Mutating a nanobody against a plant homeobox-leucine zipper protein

The binder covers an extended N-terminal strand and an adjoining helical face of its target, a homeobox-leucine zipper protein from malvids. All structures and binding effects described here come from computation, not from laboratory measurement.

Target sequence: MEKKKRLTSEQLDSLESSFQEEIKLDPDRKMKLARELGLQPRQVAVWFQNRRARWKAKQLERLYDSLKLEFDAVSREKQKLQDEVS

Starting nanobody: QVQLVESGGGLAKPGGSLRLSCVATGTILGLNVMGWYRQAPGKDRELVAEIESFGDTNYADSVKGRFTISRDDAKNAVYLQMSDLKSEDTAVYYCNILVLDLSDPSGDLYDYWGQGTRVTVSS

Modelled complex:
């Protein structure tokens, strides 16, 4: 049987603040957060898993953007040098 | 719609072993925590073991060193290997999957439970 639960704004703000301090969720931190927020430890765990996945996706996007800028700069310099030789 | 089907329960003697299986039907979208809970007569349901999508596990103190949880994501399955069984392990064992809704990363949790499989440990 499926049950749906929505996290409150206070719970979400606390989880986000905790993630910003440290993205890894060790067992002691998980239990502490669960008690403080009135959540089950597995609810904290699944939230952190999702948040870390989004964090990793954003880091990959930033890396791609950085590499694209570098590639464009190298490509312009290569074209400039080719034009000077011809 | 996700449905959980447990199997592998039954009668065991003290010191024996059983392997519980739980297979989810339907599509599970998102990272999740899979687990086994148990409820003995006259007691509240309690955590036995849980495993996160990336493999981290957690065990109740009463089963550490005797039980092992594992998952097979290709089959949407979670398993509980129970060894060195004791009479205190007698209970109905429930499979659980907790999923965060990918369409709304701020909040919706879906909590799926199986119907339970009975484990009886007696001399």
């Amino acid at each position: 049987m499926e049950k749906k639960k929505r996290l409150t704004s206070e719970q979400l703000d606390s989880l986000e603040s905790s993630f910003q301090e440290e993205i890894k969720l060790d067992p002691d931190r998980k239990m502490k957060l669960a008690r403080e927020l009135g959540l089950q430890p597995r609810q904290v765990a699944v939230w952190f898993q999702n948040r870390r996945a989004r964090w990793k996706a954003k880091q990959l996007e930033r890396l791609y953007d950085s590499l694209k800028l570098e590639f464009d700069a190298v490509s312009r310099e290569k074209q400039k040098l080719q034009d000077e030789v011809s | 719609q996700v449905q959980l089907v447990e199997s592998g329960g039954g009668l065991a003697k003290p010191g024996g072993s059983l392997r519980l299986s739980c297979v989810a039907t339907g599509t599970i979208l998102g990272l999740n925590v899979m687990g086994w809970y148990r409820q003995a007569p006259g007691k509240d349901r309690e955590l036995v073991a849980e495993i996160e999508s990336f493999g981290d596990t957690n065990y109740a103190d009463s089963v550490k060193g005797r039980f092992t949880i594992s998952r097979d994501d290709a089959k949407n399955a979670v398993y509980l290997q129970m060894s060195d069984l004791k009479s205190e392990d007698t209970a109905v064992y429930y499979c659980n999957i907790l999923v965060l809704d990918l369409s709304d990363p701020s909040g919706d949790l879906y909590d799926y439970w199986g119907q339970g499989t009975r484990v009886t440990v007696s001399s």

Numbering runs sequentially along each chain, without an antibody numbering scheme. Every mutation is in the binder, and each candidate is compared with the parent sequence, the best design so far.

1. The mutations p.Leu109Phe+p.Tyr110Arg lie in CDR3. Leu109 pairs its backbone with target Lys5 and packs against Leu7 and Gln43, while Tyr110 rests on target Glu2 and Lys4. The predicted outcome for engagement is essentially no change. Phe109 keeps the leucine's contacts and adds target Val46, but Arg110 finds no steady partner. Binder Ser106 gains a hydrogen bond, and binder Asp111 and Trp113 lose their backbone bonds. Gains and losses may cancel.

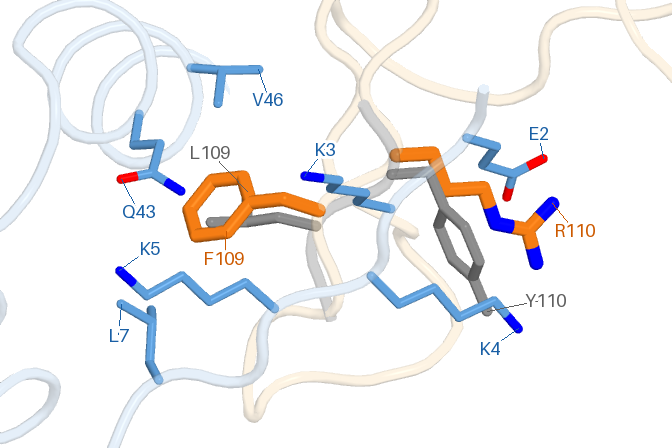
The site of p.Leu109Phe+p.Tyr110Arg near target Glu2, Lys4, Leu7 and Val46, with old side chains gray, new ones orange and target residues blue. Dashes in these pictures mark polar contacts in a single prediction; the description keeps to bonds found in a majority of the models.

2. In CDR2, p.Ser53Pro replaces a serine whose backbone hydrogen-bonds to target Gln49. Once it is made, the binder is expected to grip more loosely. No reliable pose emerges. Proline lacks an amide hydrogen and restricts the backbone, and either property could disturb that bond.

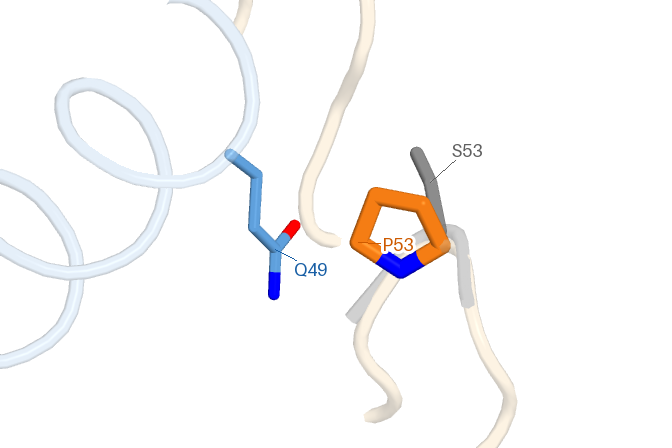
The site of p.Ser53Pro beside target Gln49.

3. In CDR1, p.Leu31Ile+p.Asn32Ile changes a leucine lying against target Gln49 and Asn50 and an asparagine whose backbone bonds to Gln49. Computed against the parent sequence, the result is strongly negative for binding. The binder cannot be placed with confidence. Adjacent beta-branched residues may distort the loop, although their effects cannot be separated.

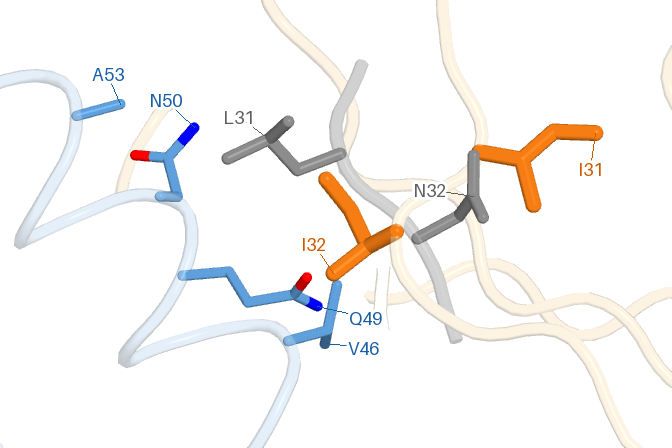
The p.Leu31Ile+p.Asn32Ile candidate overlaid on the parent pose, near target Gln49 and Asn50.

4. The pair p.Leu31Ile+p.Leu98Asp combines the same CDR1 change with replacement of a CDR3 leucine that contacts target Arg42, Gln43 and Val46. Under these mutations, the modelled interface becomes much weaker. The pose is again uncertain. Burying a carboxylate against valine would be costly even with arginine nearby, but Ile31 may also contribute.

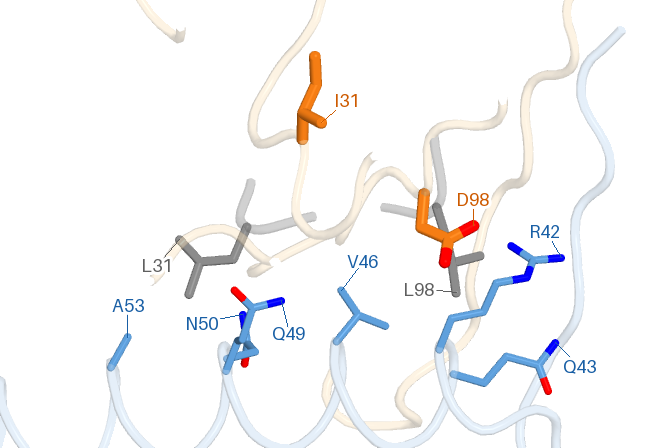
The p.Leu31Ile+p.Leu98Asp candidate overlaid on the parent pose, near target Arg42, Val46 and Gln49.

5. The mutation p.Leu100Asp alters a CDR3 leucine that packs against target Val46 and Asn50. Predicted binding goes down, and no dependable pose is found. Aspartate is shorter and prefers water, so it probably cannot replace leucine's nonpolar cover over the valine.

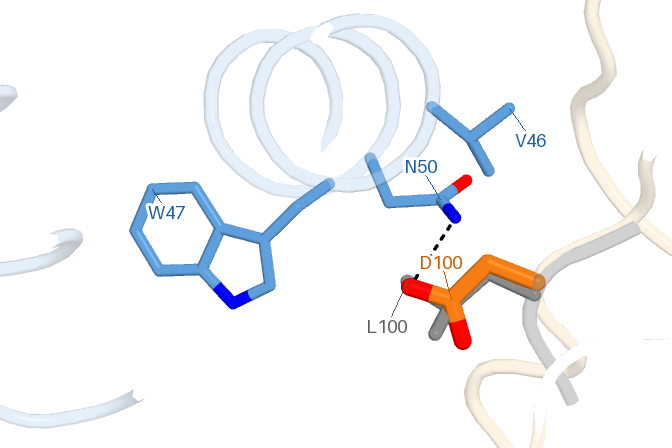
The site of p.Leu100Asp with target Val46, Trp47 and Asn50.

6. In CDR3, p.Val99Pro+p.Leu102Pro replaces a valine with no steady target contact and a leucine that only grazes target Asn50. The pair is predicted to preserve affinity. The pose shifts: Pro99 remains unengaged, while Pro102 meets target Ala53 and Arg54, forming a backbone bond to the latter. Binder Glu52 and Asp56 gain salt bridges to target Lys56, but CDR1 loses contacts with target Val46 and Gln49. One set of interactions seems to substitute for another.

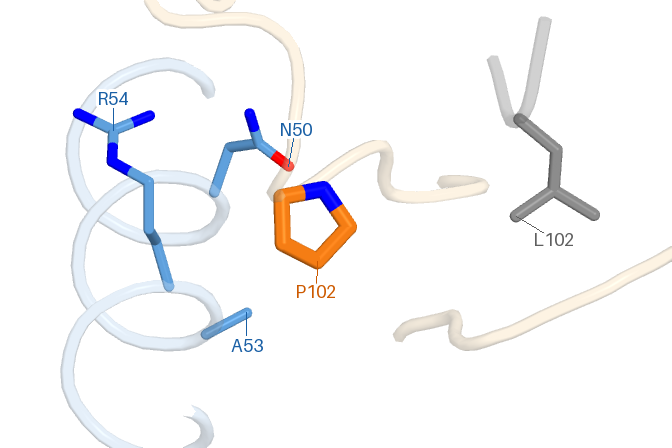
The site of p.Leu102Pro near target Asn50, Ala53 and Arg54, with the parent overlaid on the candidate's pose.

7. The mutation p.Tyr110His changes the CDR3 ring that lies on target Glu2 and Lys4. Its computed effect on engagement is negligible. His110 still packs against Lys4 and hydrogen-bonds to Glu2, suggesting that a smaller polar ring serves about equally well.

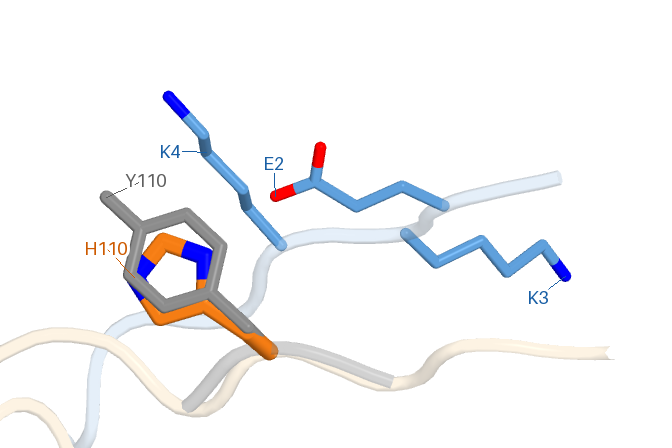
The site of p.Tyr110His with target Glu2, Lys3 and Lys4.

8. In CDR3, p.Leu98Ile+p.Asp104Trp alters the leucine on target Arg42, Gln43 and Val46 and an aspartate salt-bridged to target Arg6. With both in place, the binder is expected to grip more tightly. Ile98 retains all the leucine's partners, and Trp104 packs against target Arg54. Binder Ser53 gains a hydrogen bond to target Gln49, while target Arg42 loses its bond to binder Asn96 and gains packing from binder Trp113. Indole stacks well on arginine and may outweigh the lost salt bridge, but neither mutation is tested alone. This candidate becomes the parent sequence.

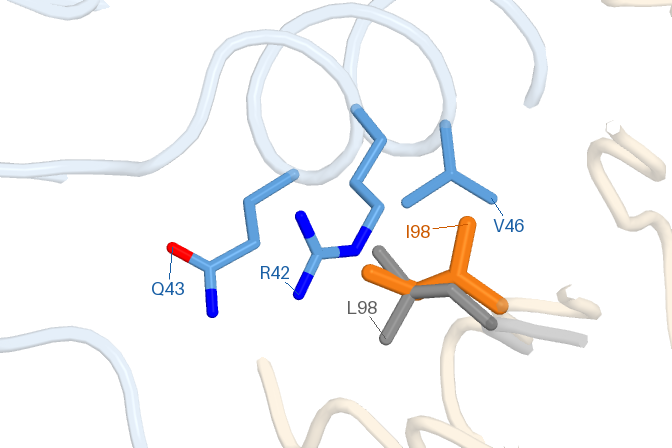
The site of p.Leu98Ile with target Arg42, Gln43 and Val46.

9. In CDR1, p.Val33Ile enlarges a side chain that sits on target Ala45 and Val46. Computed against the parent sequence, the result is positive for binding. Ile33 has the same partners, although binder Ser53 loses its newly gained bond. The extra methylene probably fills this nonpolar patch more completely. The mutation is carried forward.

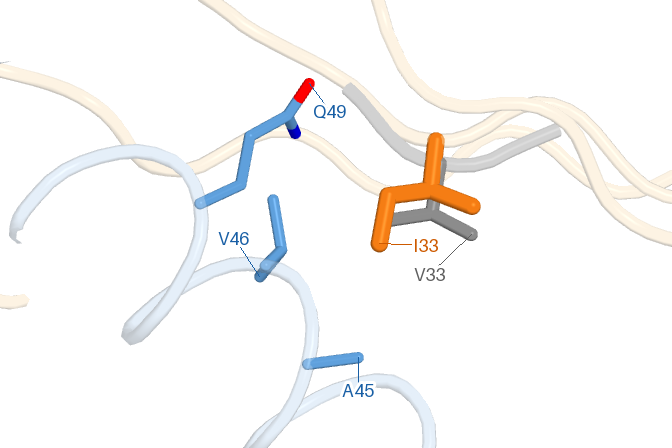
The site of p.Val33Ile with target Ala45, Val46 and Gln49.

10. The pair p.Leu31Ile+p.Leu102Phe changes the CDR1 leucine on target Gln49 and Asn50 and the CDR3 leucine that brushes Asn50. The modelled interface becomes much weaker. Ile31 keeps only Gln49, while Phe102 packs against target Asn50 and Arg54. These contacts hardly explain so large a loss. Ile31 is common to three poor candidates, which makes it suspect, but it never appears alone.

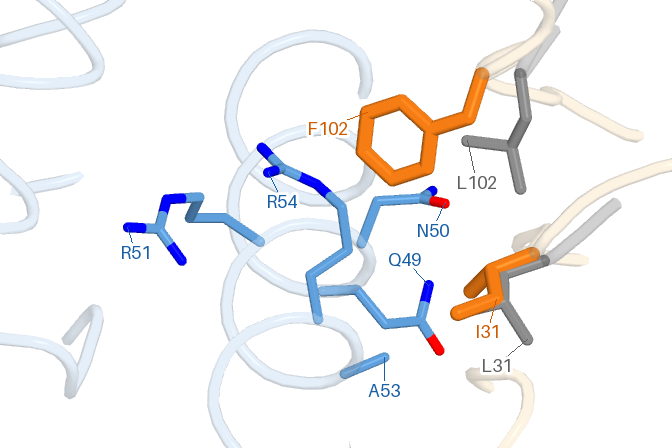
The sites of p.Leu31Ile+p.Leu102Phe near target Gln49, Asn50 and Arg54.

11. In CDR3, p.Leu100Pro+p.Leu109Lys replaces two leucines. Leu100 now covers target Val46, Trp47 and Asn50, and Leu109 bonds through its backbone to target Lys5 while touching Leu7 and Gln43. Predicted binding falls sharply, with no trustworthy pose. Proline may bend the loop, and lysine brings positive charge to a nonpolar contact on an already basic surface. Either could be responsible.

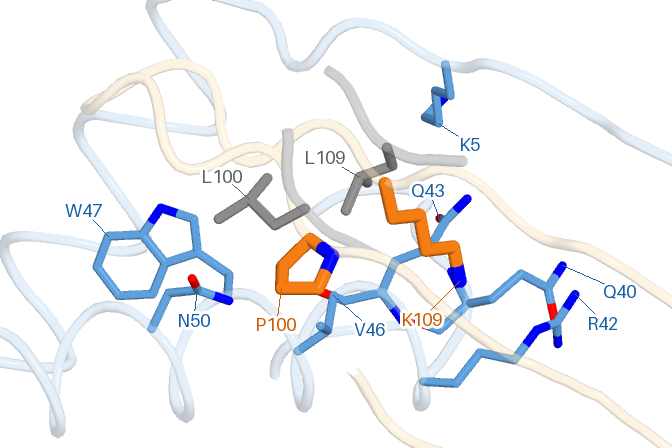
The p.Leu100Pro+p.Leu109Lys candidate overlaid on the parent pose, near target Lys5, Gln43, Val46 and Trp47.

12. In CDR2, p.Glu50Tyr replaces the glutamate that forms a salt bridge with target Lys30. It is predicted to reduce affinity. Tyr50 hydrogen-bonds to the lysine, and binder Glu52 loses its packing on target Gln49. A neutral hydroxyl is probably a poor substitute for the charge pair.

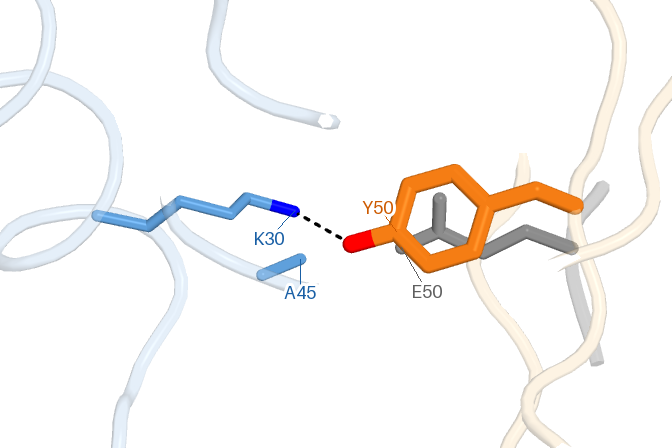
The site of p.Glu50Tyr with target Lys30 and Ala45.

13. In CDR3, p.Ser106Ile+p.Asp111Trp changes a serine that skims target Leu12 and an aspartate with both a backbone bond to target Lys3 and a salt bridge to target Arg42. The predicted outcome for engagement is a large loss. No convincing pose remains. Exchanging the arginine's charge partner for a bulky ring is a plausible cause, though Ile106 cannot be excluded.

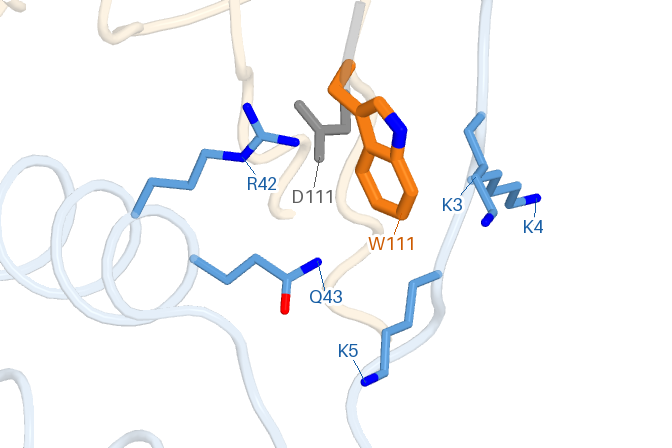
The site of p.Asp111Trp near target Lys3, Arg42 and Gln43.

14. The mutation p.Ser106Phe puts an aromatic ring at the CDR3 position that skims target Leu12. The binder is expected to grip about as tightly as before. Phe106 packs against target Arg6, apparently to little benefit. This tolerance of bulk points tentatively to Trp111 as the difficulty in candidate 13.

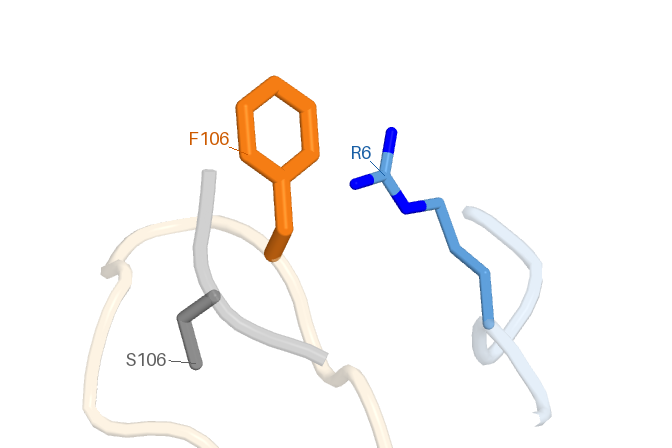
The site of p.Ser106Phe beside target Arg6.

15. In CDR3, p.Asp108Val+p.Tyr110Thr replaces an aspartate that packs on target Lys4 and forms salt bridges with Lys4 and Arg6, and a tyrosine now resting only on Lys4. Computed against the parent sequence, the result is positive for binding. Val108 gives up the salt bridges but keeps the packing. Thr110 touches target Glu2 and Lys4 and hydrogen-bonds to the lysine. Both new residues favor extended backbones and may steady the pairing with the target's strand, though their separate contributions are unknown. Both are carried forward.

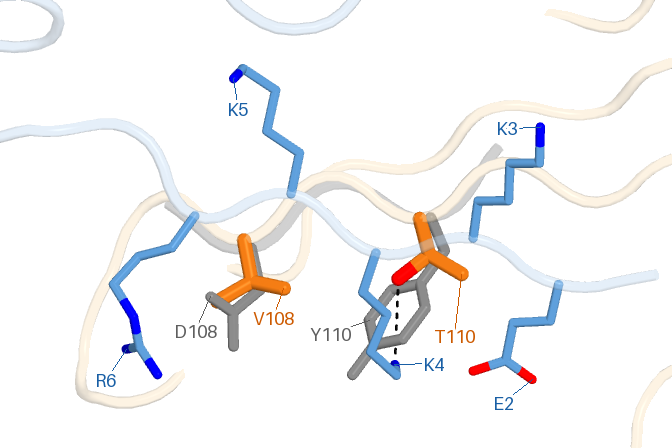
The sites of p.Asp108Val+p.Tyr110Thr along target Glu2 to Arg6.

16. The mutation p.Ser106Phe is applied to the updated parent, in which the serine still lies at the edge of target Leu12. The modelled interface becomes neither appreciably stronger nor weaker. Phe106 only brushes target Arg6 and Leu7, as befits a peripheral position, and the parent sequence stands.

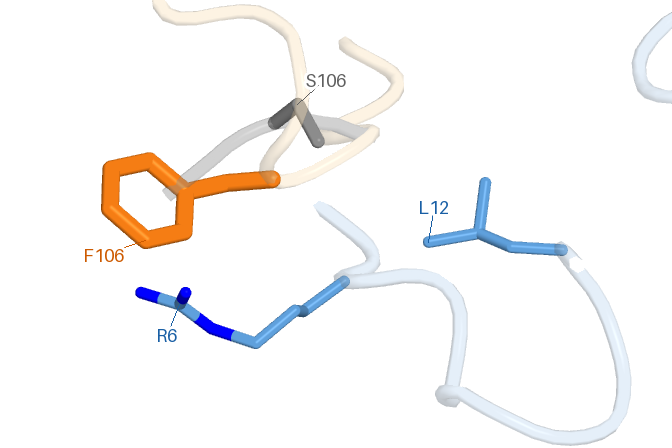
The site of p.Ser106Phe with target Arg6 and Leu12.

The best design is candidate 15, carrying p.Val33Ile+p.Leu98Ile+p.Asp104Trp+p.Asp108Val+p.Tyr110Thr. It is predicted to bind far better than the starting nanobody, with moderate confidence in the interface. Trp104 shows no steady target contact in this last model, so its role remains uncertain.

Final sequence: QVQLVESGGGLAKPGGSLRLSCVATGTILGLNIMGWYRQAPGKDRELVAEIESFGDTNYADSVKGRFTISRDDAKNAVYLQMSDLKSEDTAVYYCNIIVLDLSWPSGVLTDYWGQGTRVTVSS

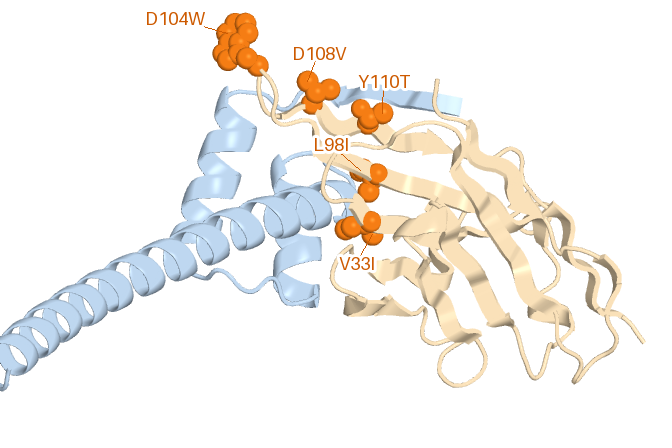
The whole final complex, with the target pale blue, the binder pale orange and side chains that differ from the start as orange spheres.

The predictions favor a binder that pairs its backbone with the target's N-terminal strand, here through binder Gly107, Leu109, Asp111 and Trp113. Beta-branched Val108 and Thr110 suit this stretch as a pair, and a large nonpolar side chain suits position 109. On the helix, the models favor aliphatic cover around target Val46 from binder Ile33, Ile98 and Leu100, with Leu31 and the backbones of Asn32 and Ser53 meeting target Gln49.

Acidic residues are favored at binder position 50, facing target Lys30, and probably at 111, facing target Arg42, whereas the salt bridges from 104 and 108 appear dispensable. Bulk at 106 brings no predicted gain. The predictions argue against proline at 53, aspartate at 100 and tyrosine at 50. On the less certain evidence of combined mutations, they also discourage isoleucine at 31, charge at 98 or 109, proline at 100 and tryptophan at 111.